A histidine on one of the target's loops stands out at this site, with aromatic, aliphatic and charged binder side chains gathered around it. The target is a Sphingomonadales protein annotated as a twin-arginine translocation pathway signal, and the binder is a nanobody (VHH). None of these binders was made or tested; structures and binding effects alike are predictions.

Target sequence: MQTTLDERLVSQPSRLPDLSRRRLIGGAAIGGMAALFPFKAMAWGGEMRLAIRNVHNNESVDAVFARGGQFVPDGLAELNHGLRDWRTGETTMMDRRLLALLVQLREKLELTGRSKIDLISGYRSPHTNAALRARGGAHTGVASQSQHMLGKATDITVPGVSLERLHGAAMALGGGGVGYYPRDGFVHVDTGRVRHW

Starting nanobody: DVQLVESGGGLVQPGGSLRLSCVASGFTFSNLPIGWVRQAPGKGLEWVSEIKGHGTTKYADSVKGRFAISRDNAKNTLYLQMNRLKPEDTAVYYCARGEPIYNGFDYAGQGTQVTVSS

Backbone model:
Amino acid sequence: MQTTLDERLVSQPSRLPDLSRRRLIGGAAIGGMAALFPFKAMAWGGEMRLAIRNVHNNESVDAVFARGGQFVPDGLAELNHGLRDWRTGETTMMDRRLLALLVQLREKLELTGRSKIDLISGYRSPHTNAALRARGGAHTGVASQSQHMLGKATDITVPGVSLERLHGAAMALGGGGVGYYPRDGFVHVDTGRVRHW
Amino acid sequence: DVQLVESGGGLVQPGGSLRLSCVASGFTFSNLPIGWVRQAPGKGLEWVSEIKGHGTTKYADSVKGRFAISRDNAKNTLYLQMNRLKPEDTAVYYCARGEPIYNGFDYAGQGTQVTVSS
Repeated sequence: MQTTLDERLVSQPSRLPDLSRRRLIGGAAIGGMAALFPFKAMAWGGEMRLAIRNVHNNESVDAVFARGGQFVPDGLAELNHGLRDWRTGETTMMDRRLLALLVQLREKLELTGRSKIDLISGYRSPHTNAALRARGGAHTGVASQSQHMLGKATDITVPGVSLERLHGAAMALGGGGVGYYPRDGFVHVDTGRVRHW
Repeated sequence: DVQLVESGGGLVQPGGSLRLSCVASGFTFSNLPIGWVRQAPGKGLEWVSEIKGHGTTKYADSVKGRFAISRDNAKNTLYLQMNRLKPEDTAVYYCARGEPIYNGFDYAGQGTQVTVSS
């Protein structure tokens, strides 16, 4: 965490032997987000893990990025690499809330073991984002201020899960923006403002 | 490494048929659009056909009703069945990989020559 958010992110330490953090958070939006955020499991010794395959080059990562109430730097680095701009090779610090949201999505979809999320797009450098906009123009939905450029978005599909079910799970989690692209075969999820299209 | 390897081209008389194949590797074939473009002698590239990962097809007007695109995701293979071939179909045919985020292709193979001549 290094962006000064706000919030601290929640990360208030878990000093709740049998108490849910939802009672400690003000504001409905903030409280709802914290209640859905898997940081409670981290505080009680759980692990957060993601397995991701980039469909463009078949590169895969499978990493634990949080354990025992703390982020695991090596796991974060592996995921930053796996979610990098594959066209330019550039990495960014992927938003940790996005990584946690993807874990919640896996849990809501009841994915088991080492099932992978297929990645269509992760981080987009400004160069890649501009090039994609120029090749398809604004009509393709590539925004000039994309959440992908902030490391806050992924475009994904999940093998064995229909796109409709993936979309429904993302909508139910309410973690940010959700875009439904059935003709192109993916769902966009981000950790920006809650919205959908 | 992404590879697209076309085959099935050749010399055929007008009215004949050919079936092109393209074997893909280095990416998750079932998730990406894939299709065919061609280049006639002395001309620019012409889009011919595309098939999405979920199976939706589109064709250029010049080939509708004569060409049929299909994919076998289990074999990572794209096909183009070309029927009632005309001399105007003479070209190098390239297998090309699309991008879900915009309309267009970002990789192409080496091509296979199709010549329609009596």

Numbering runs sequentially along each chain, without an antibody scheme. That histidine is the target's H56, met at the outset by the binder's F27, L32, R97 and E99. Each replacement is made in the working design, the best so far, and compared with it.

## Design 1: position 99

Applied to this binder, E to D at position 99 is predicted to be neutral for binding. The shorter acid keeps the salt bridge to target R87 but gives up the hydrogen bond to target H56. The pose shifts, and binder N31 loses its hydrogen bond to target D118. Retaining the charge pair may be enough here. E99 stays.

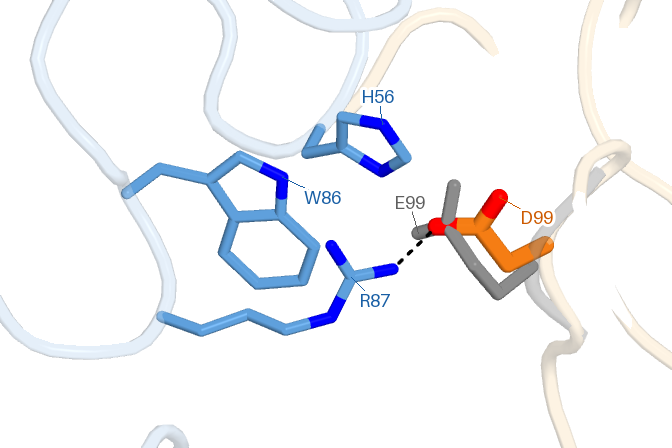
E to D at position 99, earlier binder overlaid on the new pose, with the old side chain gray, the new orange, and target H56, W86 and R87 blue. In every panel, a dashed line is a polar contact in that particular model; some don't hold up in repeat predictions, and the text doesn't count them.

## Design 2: position 54

In a word, the prediction for H to S at position 54 is better. Histidine rests against target R183, whereas serine only grazes it. The binder resettles, its I101 reaching target Y181 and D184 and making a backbone hydrogen bond to the latter. I suspect the smaller residue allows a better seating. S54 is carried forward.

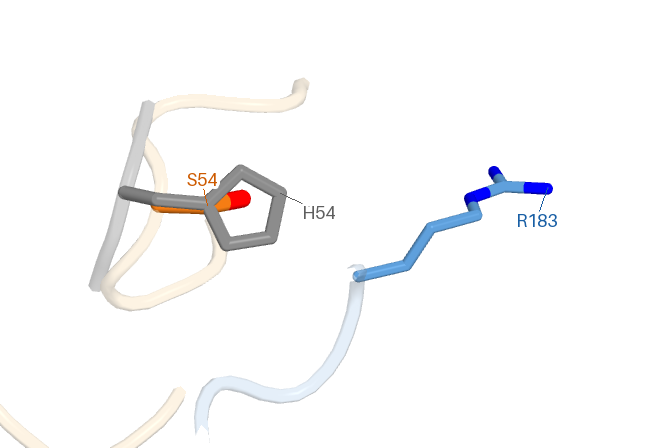
H to S at position 54 beside target R183, earlier binder overlaid on the new pose.

## Design 3: position 34

In the calculations, I to M at position 34 appears to compromise binding. Neither residue holds a contact with the target, so the effect is presumably indirect. Binder L32, I101 and Y102 show a mix of lost and gained contacts that gives no clear explanation. I34 stays.

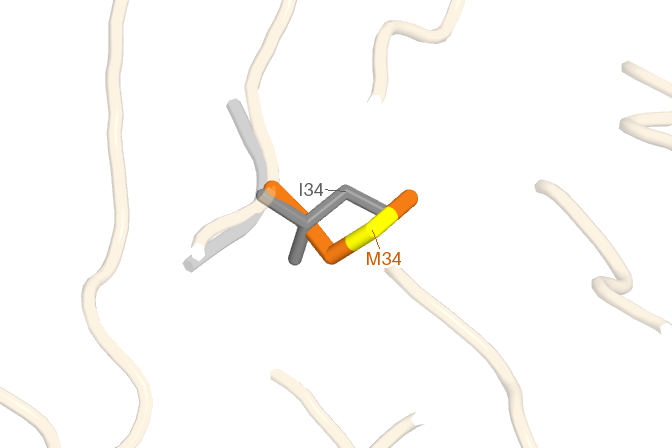
I to M at position 34, with no target residue near enough to draw.

## Design 4: position 100

Once P to Q at position 100 is in the sequence, affinity is expected to be much lower. Both residues lie against target I120 and F186, but the pose moves and hydrogen bonds to target H56, D184 and R135 disappear. Proline probably matters for holding the binder's loop in shape, and it is retained.

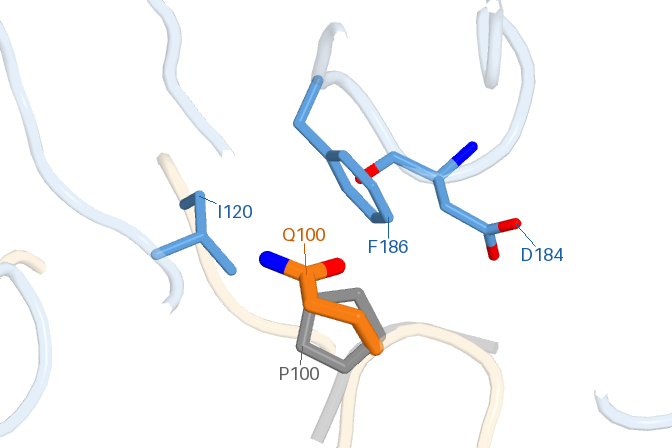
P to Q at position 100, with target I120, D184 and F186.

## Design 5: position 28

The predicted effect on affinity of T to D at position 28 is strongly detrimental. Threonine sits against target V55, pairs backbones with it, and hydrogen-bonds to target N58. The variant has no reliable pose to inspect, though a carboxylate would plausibly be unwelcome near the target's V55 and acidic D118. T28 stays.

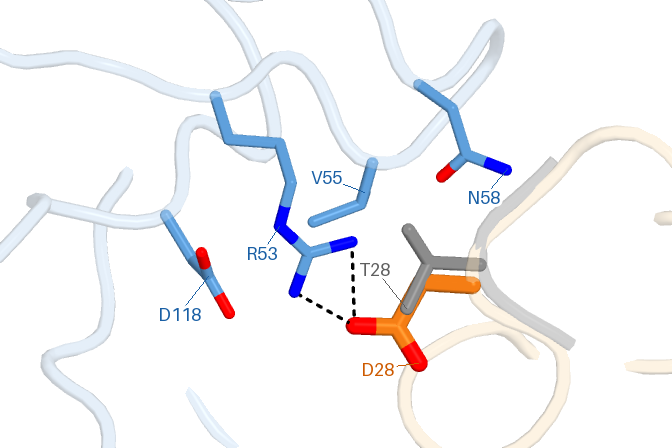
T to D at position 28, with target R53, V55, N58 and D118.

## Design 6: position 32

In this binder, L to Y at position 32 is predicted to be very damaging to binding. Leucine nestles against target V55 and H56, while the tyrosine variant cannot be placed with confidence. My guess is that the ring is too large for the space. The working design keeps L32.

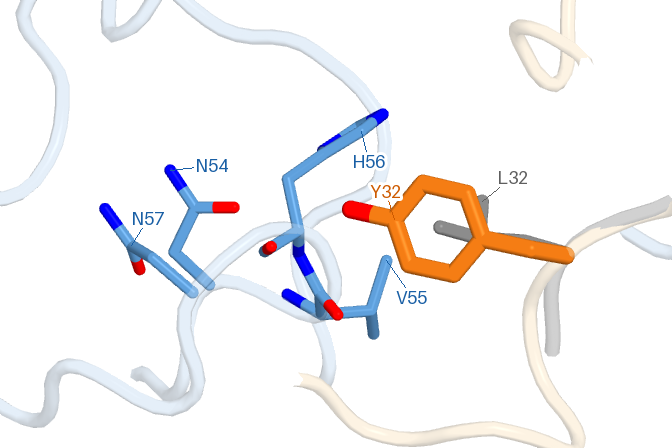
L to Y at position 32, overlaid on the earlier pose, near target V55 and H56.

## Design 7: position 104

If I had to sum up the prediction for G to I at position 104, it would be far worse. Isoleucine adds packing with target L132 and R135, but the pose shifts, and the hydrogen bonds from binder G104 and N103 to R135 are lost. A branched side chain may disturb the backbone geometry they need. Glycine stays.

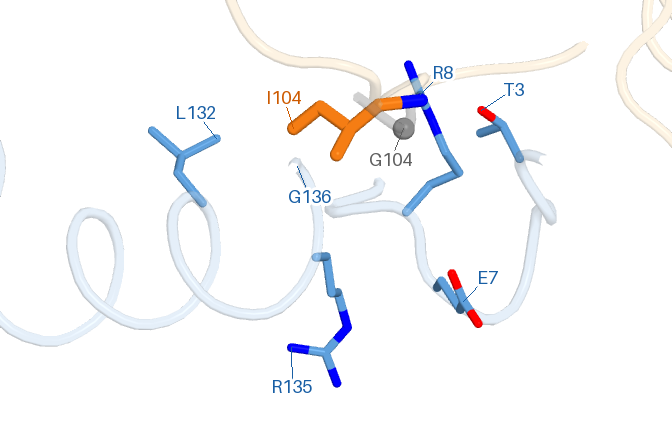
G to I at position 104, with target L132, R135 and G136.

## Design 8: position 99

As modelled, E to R at position 99 appears to compromise binding severely. Glutamate hydrogen-bonds to target H56 and pairs with target R87; with arginine, no convincing pose emerges. Since aspartate is tolerated, I read this as a need for negative charge opposite R87. E99 remains.

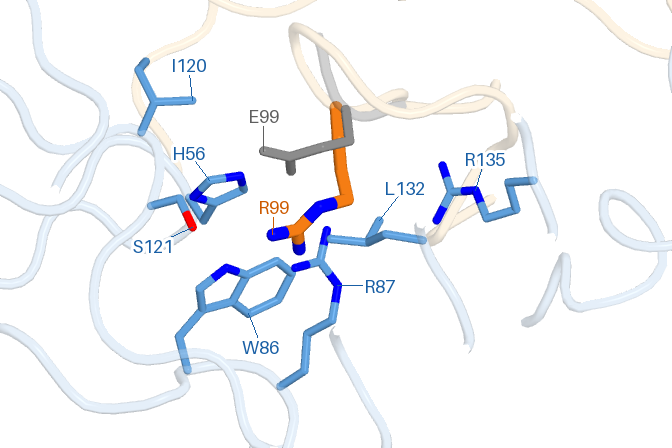
E to R at position 99, overlaid on the earlier pose, near target H56, R87 and R135.

## Design 9: position 53

With G to A at position 53 in place, predicted affinity is higher. Glycine has no lasting target contact, and alanine just brushes the target's R183, D184 and G185. The pose adjusts, however, and binder S54 gains a main-chain hydrogen bond with R183, so the benefit may lie in positioning the loop. A53 joins the working design.

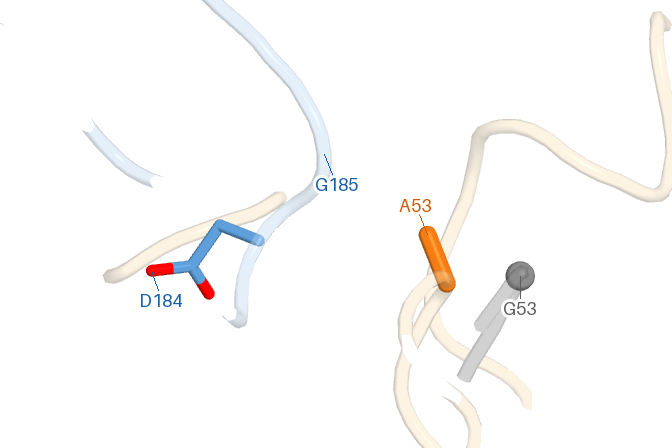
G to A at position 53, with target D184 and G185.

## Design 10: position 31

The computed effect on affinity of N to R at position 31 is beneficial. A hydrogen bond to target D118 becomes a salt bridge, and packing extends from target V55 to include T157. Binder I101 also reaches target H139. Arginine seems to suit this patch in both length and charge, and R31 is carried forward.

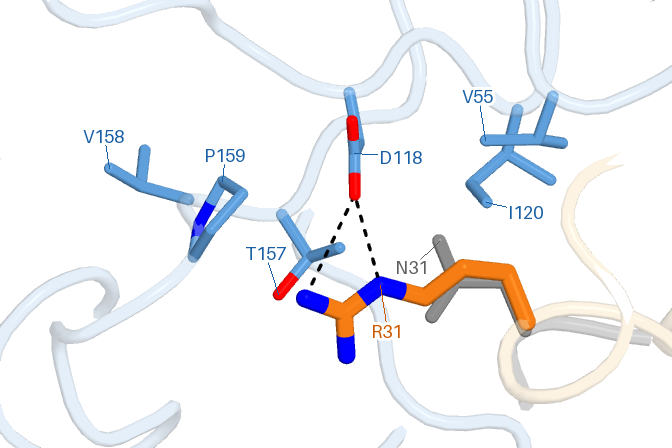
N to R at position 31, with target V55, D118 and T157.

## Design 11: position 102

Applied here, Y to N at position 102 is predicted to be highly detrimental to binding. Tyrosine now hydrogen-bonds to target R124 and Q145 and lies against L132 and H139. Asparagine merely skims target L132, R135 and G136, probably too short to do either job. Binder I101 also loses its backbone bond with target A138. Y102 stays.

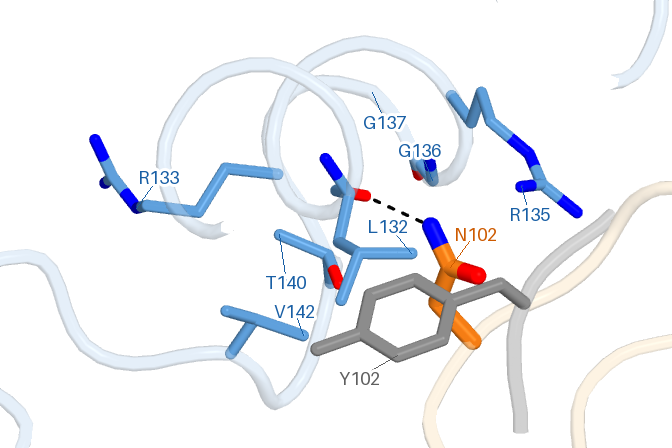
Y to N at position 102, with target L132, R135 and G136.

## Design 12: position 104

My one-word summary of the prediction for G to V at position 104 is worse. Valine leans on target R135 but lacks glycine's backbone hydrogen bond to it, and main-chain bonds to target A138 and R183 also go. As with isoleucine, added packing apparently cannot repay the lost backbone interactions. G104 is retained.

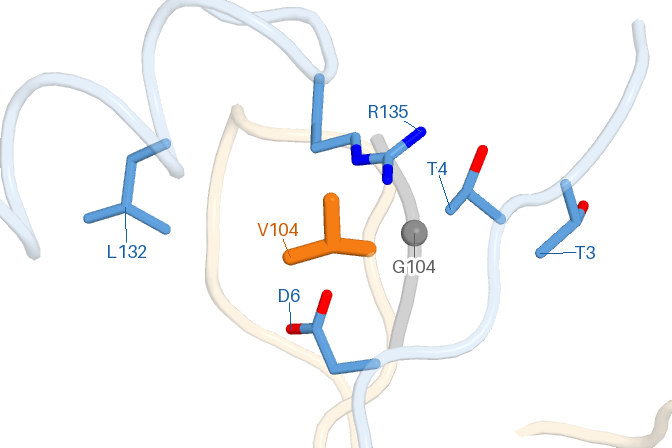
G to V at position 104, with target L132 and R135.

## Design 13: position 56

By the calculations, T to I at position 56 appears neutral. Isoleucine makes fuller contact with target R183 than threonine does, while binder S54 loses its main-chain bond to that same arginine. The changes may offset each other. The binder keeps T56.

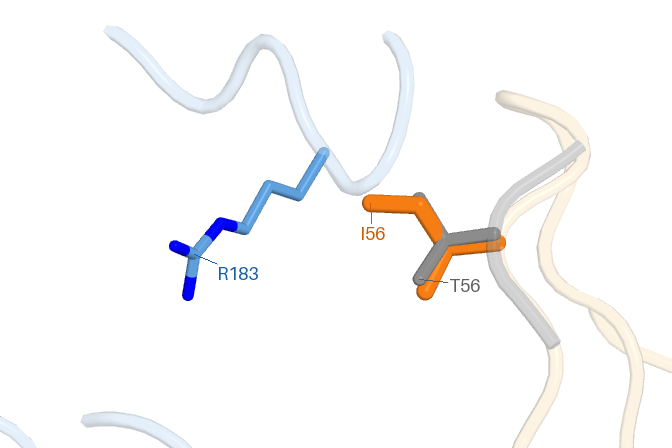
T to I at position 56, beside target R183.

## Design 14: position 53

Once A to P at position 53 is made, affinity is expected to be about unchanged. Proline presses against target D184, which alanine only brushes, but binder I101 and Y102 lose their packing with target H139. The ring seems to fit without net advantage, so A53 stays.

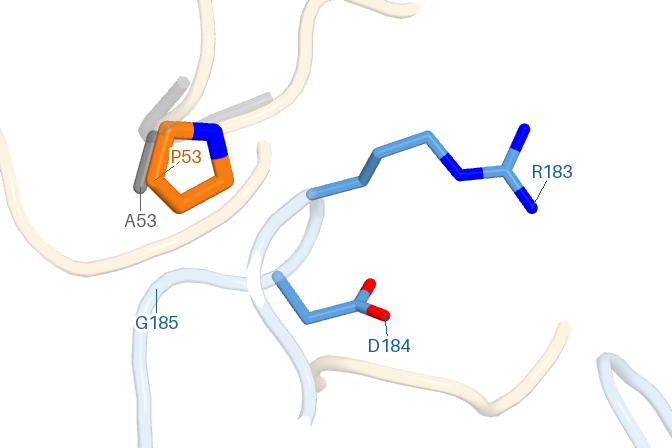
A to P at position 53, with target R183, D184 and G185.

## Design 15: position 99

The expected effect on affinity of E to R at position 99, now alongside binder A53 and R31, is severely detrimental. Glutamate engages target H56, R87 and L132, and the arginine variant again has no trustworthy pose. The gains elsewhere apparently cannot rescue a charge reversal facing R87. E99 stays.

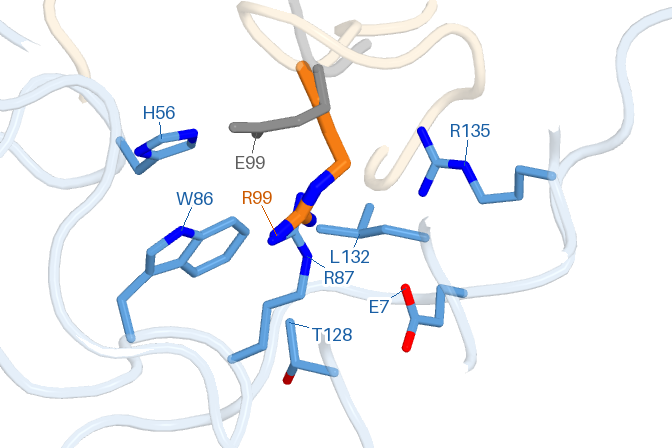
E to R at position 99, overlaid on the earlier pose, near target H56, R87 and L132.

## Design 16: position 31

For this binder, R to Y at position 31 is predicted to weaken binding. Tyrosine spreads over target V55, D118, I120 and T157, but offers D118 a hydrogen bond in place of the salt bridge. Binder Y102 also lets go of target H139 and Q145. With asparagine and tyrosine both behind arginine, charge looks like the useful feature. R31 remains.

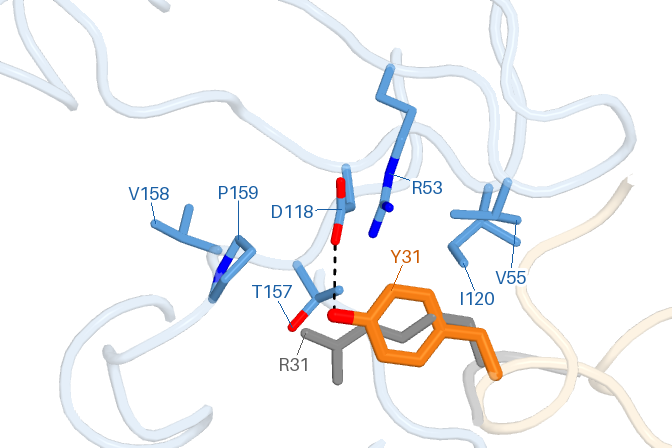
R to Y at position 31, with target V55, D118, I120 and T157.

## Design 17: position 102

Put briefly, the prediction for Y to F at position 102 is much worse. Removing the hydroxyl removes the hydrogen bonds to target R124 and Q145. The ring keeps target L132 but trades H139 for R135, and its binder neighbours lose backbone bonds to target A138 and G136. The hydroxyl may anchor this whole stretch of loop. Y102 is kept.

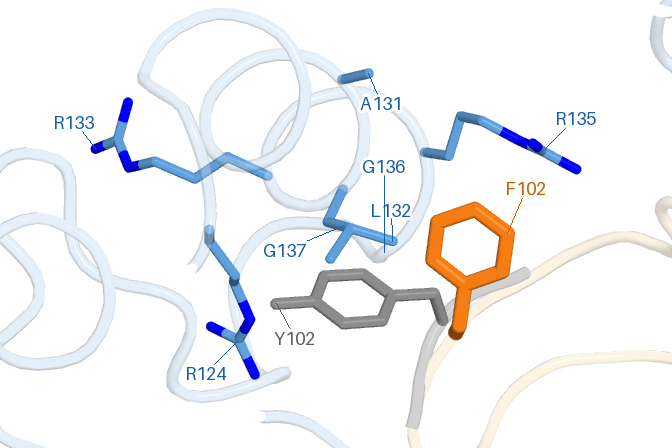
Y to F at position 102, with target R124, L132 and R135.

## Design 18: position 103

As computed, N to D at position 103 appears neutral for binding. Aspartate preserves the main-chain bond with target G136 and gains a hydrogen bond to the backbone of G137. Binder positions 103 and 104 lose their hydrogen bonds to target R135, and S54 its main-chain bond to target R183. New packing against target R135 and G137 may compensate. N103 stays.

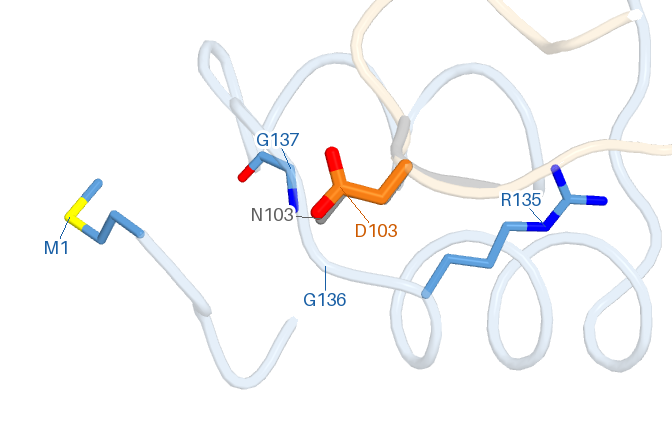
N to D at position 103, with target R135, G136 and G137.

## What this target wants

The best of the series combines N to R at position 31, G to A at position 53 and H to S at position 54. It is predicted to bind far better than the start, with a confidently modelled interface.

Final nanobody: DVQLVESGGGLVQPGGSLRLSCVASGFTFSRLPIGWVRQAPGKGLEWVSEIKASGTTKYADSVKGRFAISRDNAKNTLYLQMNRLKPEDTAVYYCARGEPIYNGFDYAGQGTQVTVSS

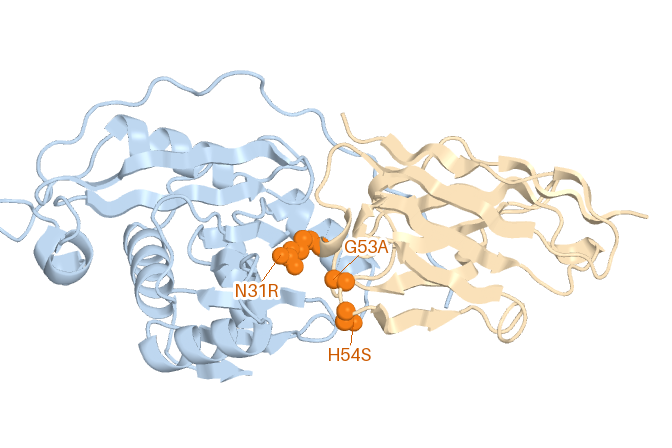
The whole final complex, with the target pale blue, the binder pale orange, and side chains that differ from the start as orange spheres.

Around the target's V55, H56 and N58, the predictions favor a threonine at binder position 28 that both packs and hydrogen-bonds, and a leucine at 32. Binder F27 and R97 also contact H56, though neither is varied. Nearby, the preference is for complementary charge: arginine at 31 for target D118, and an acid at 99 for target R87.

In the binder's long loop, they favor proline at 100 against target I120 and F186, tyrosine at 102 with its hydroxyl for target R124 and Q145, and glycine at 104 beside target R135. Facing the target's R183 loop, compact residues do best: alanine or proline at 53 and serine at 54. Binder positions 56 and 103 tolerate the replacements tried.

The predictions argue against aspartate at 28, tyrosine at 31 or 32, methionine at 34, arginine at 99, glutamine at 100, loss of the hydroxyl at 102, and branched side chains at 104. Where extra packing comes at the cost of the salt bridge at 31 or the backbone hydrogen bond at 104, predicted binding falls.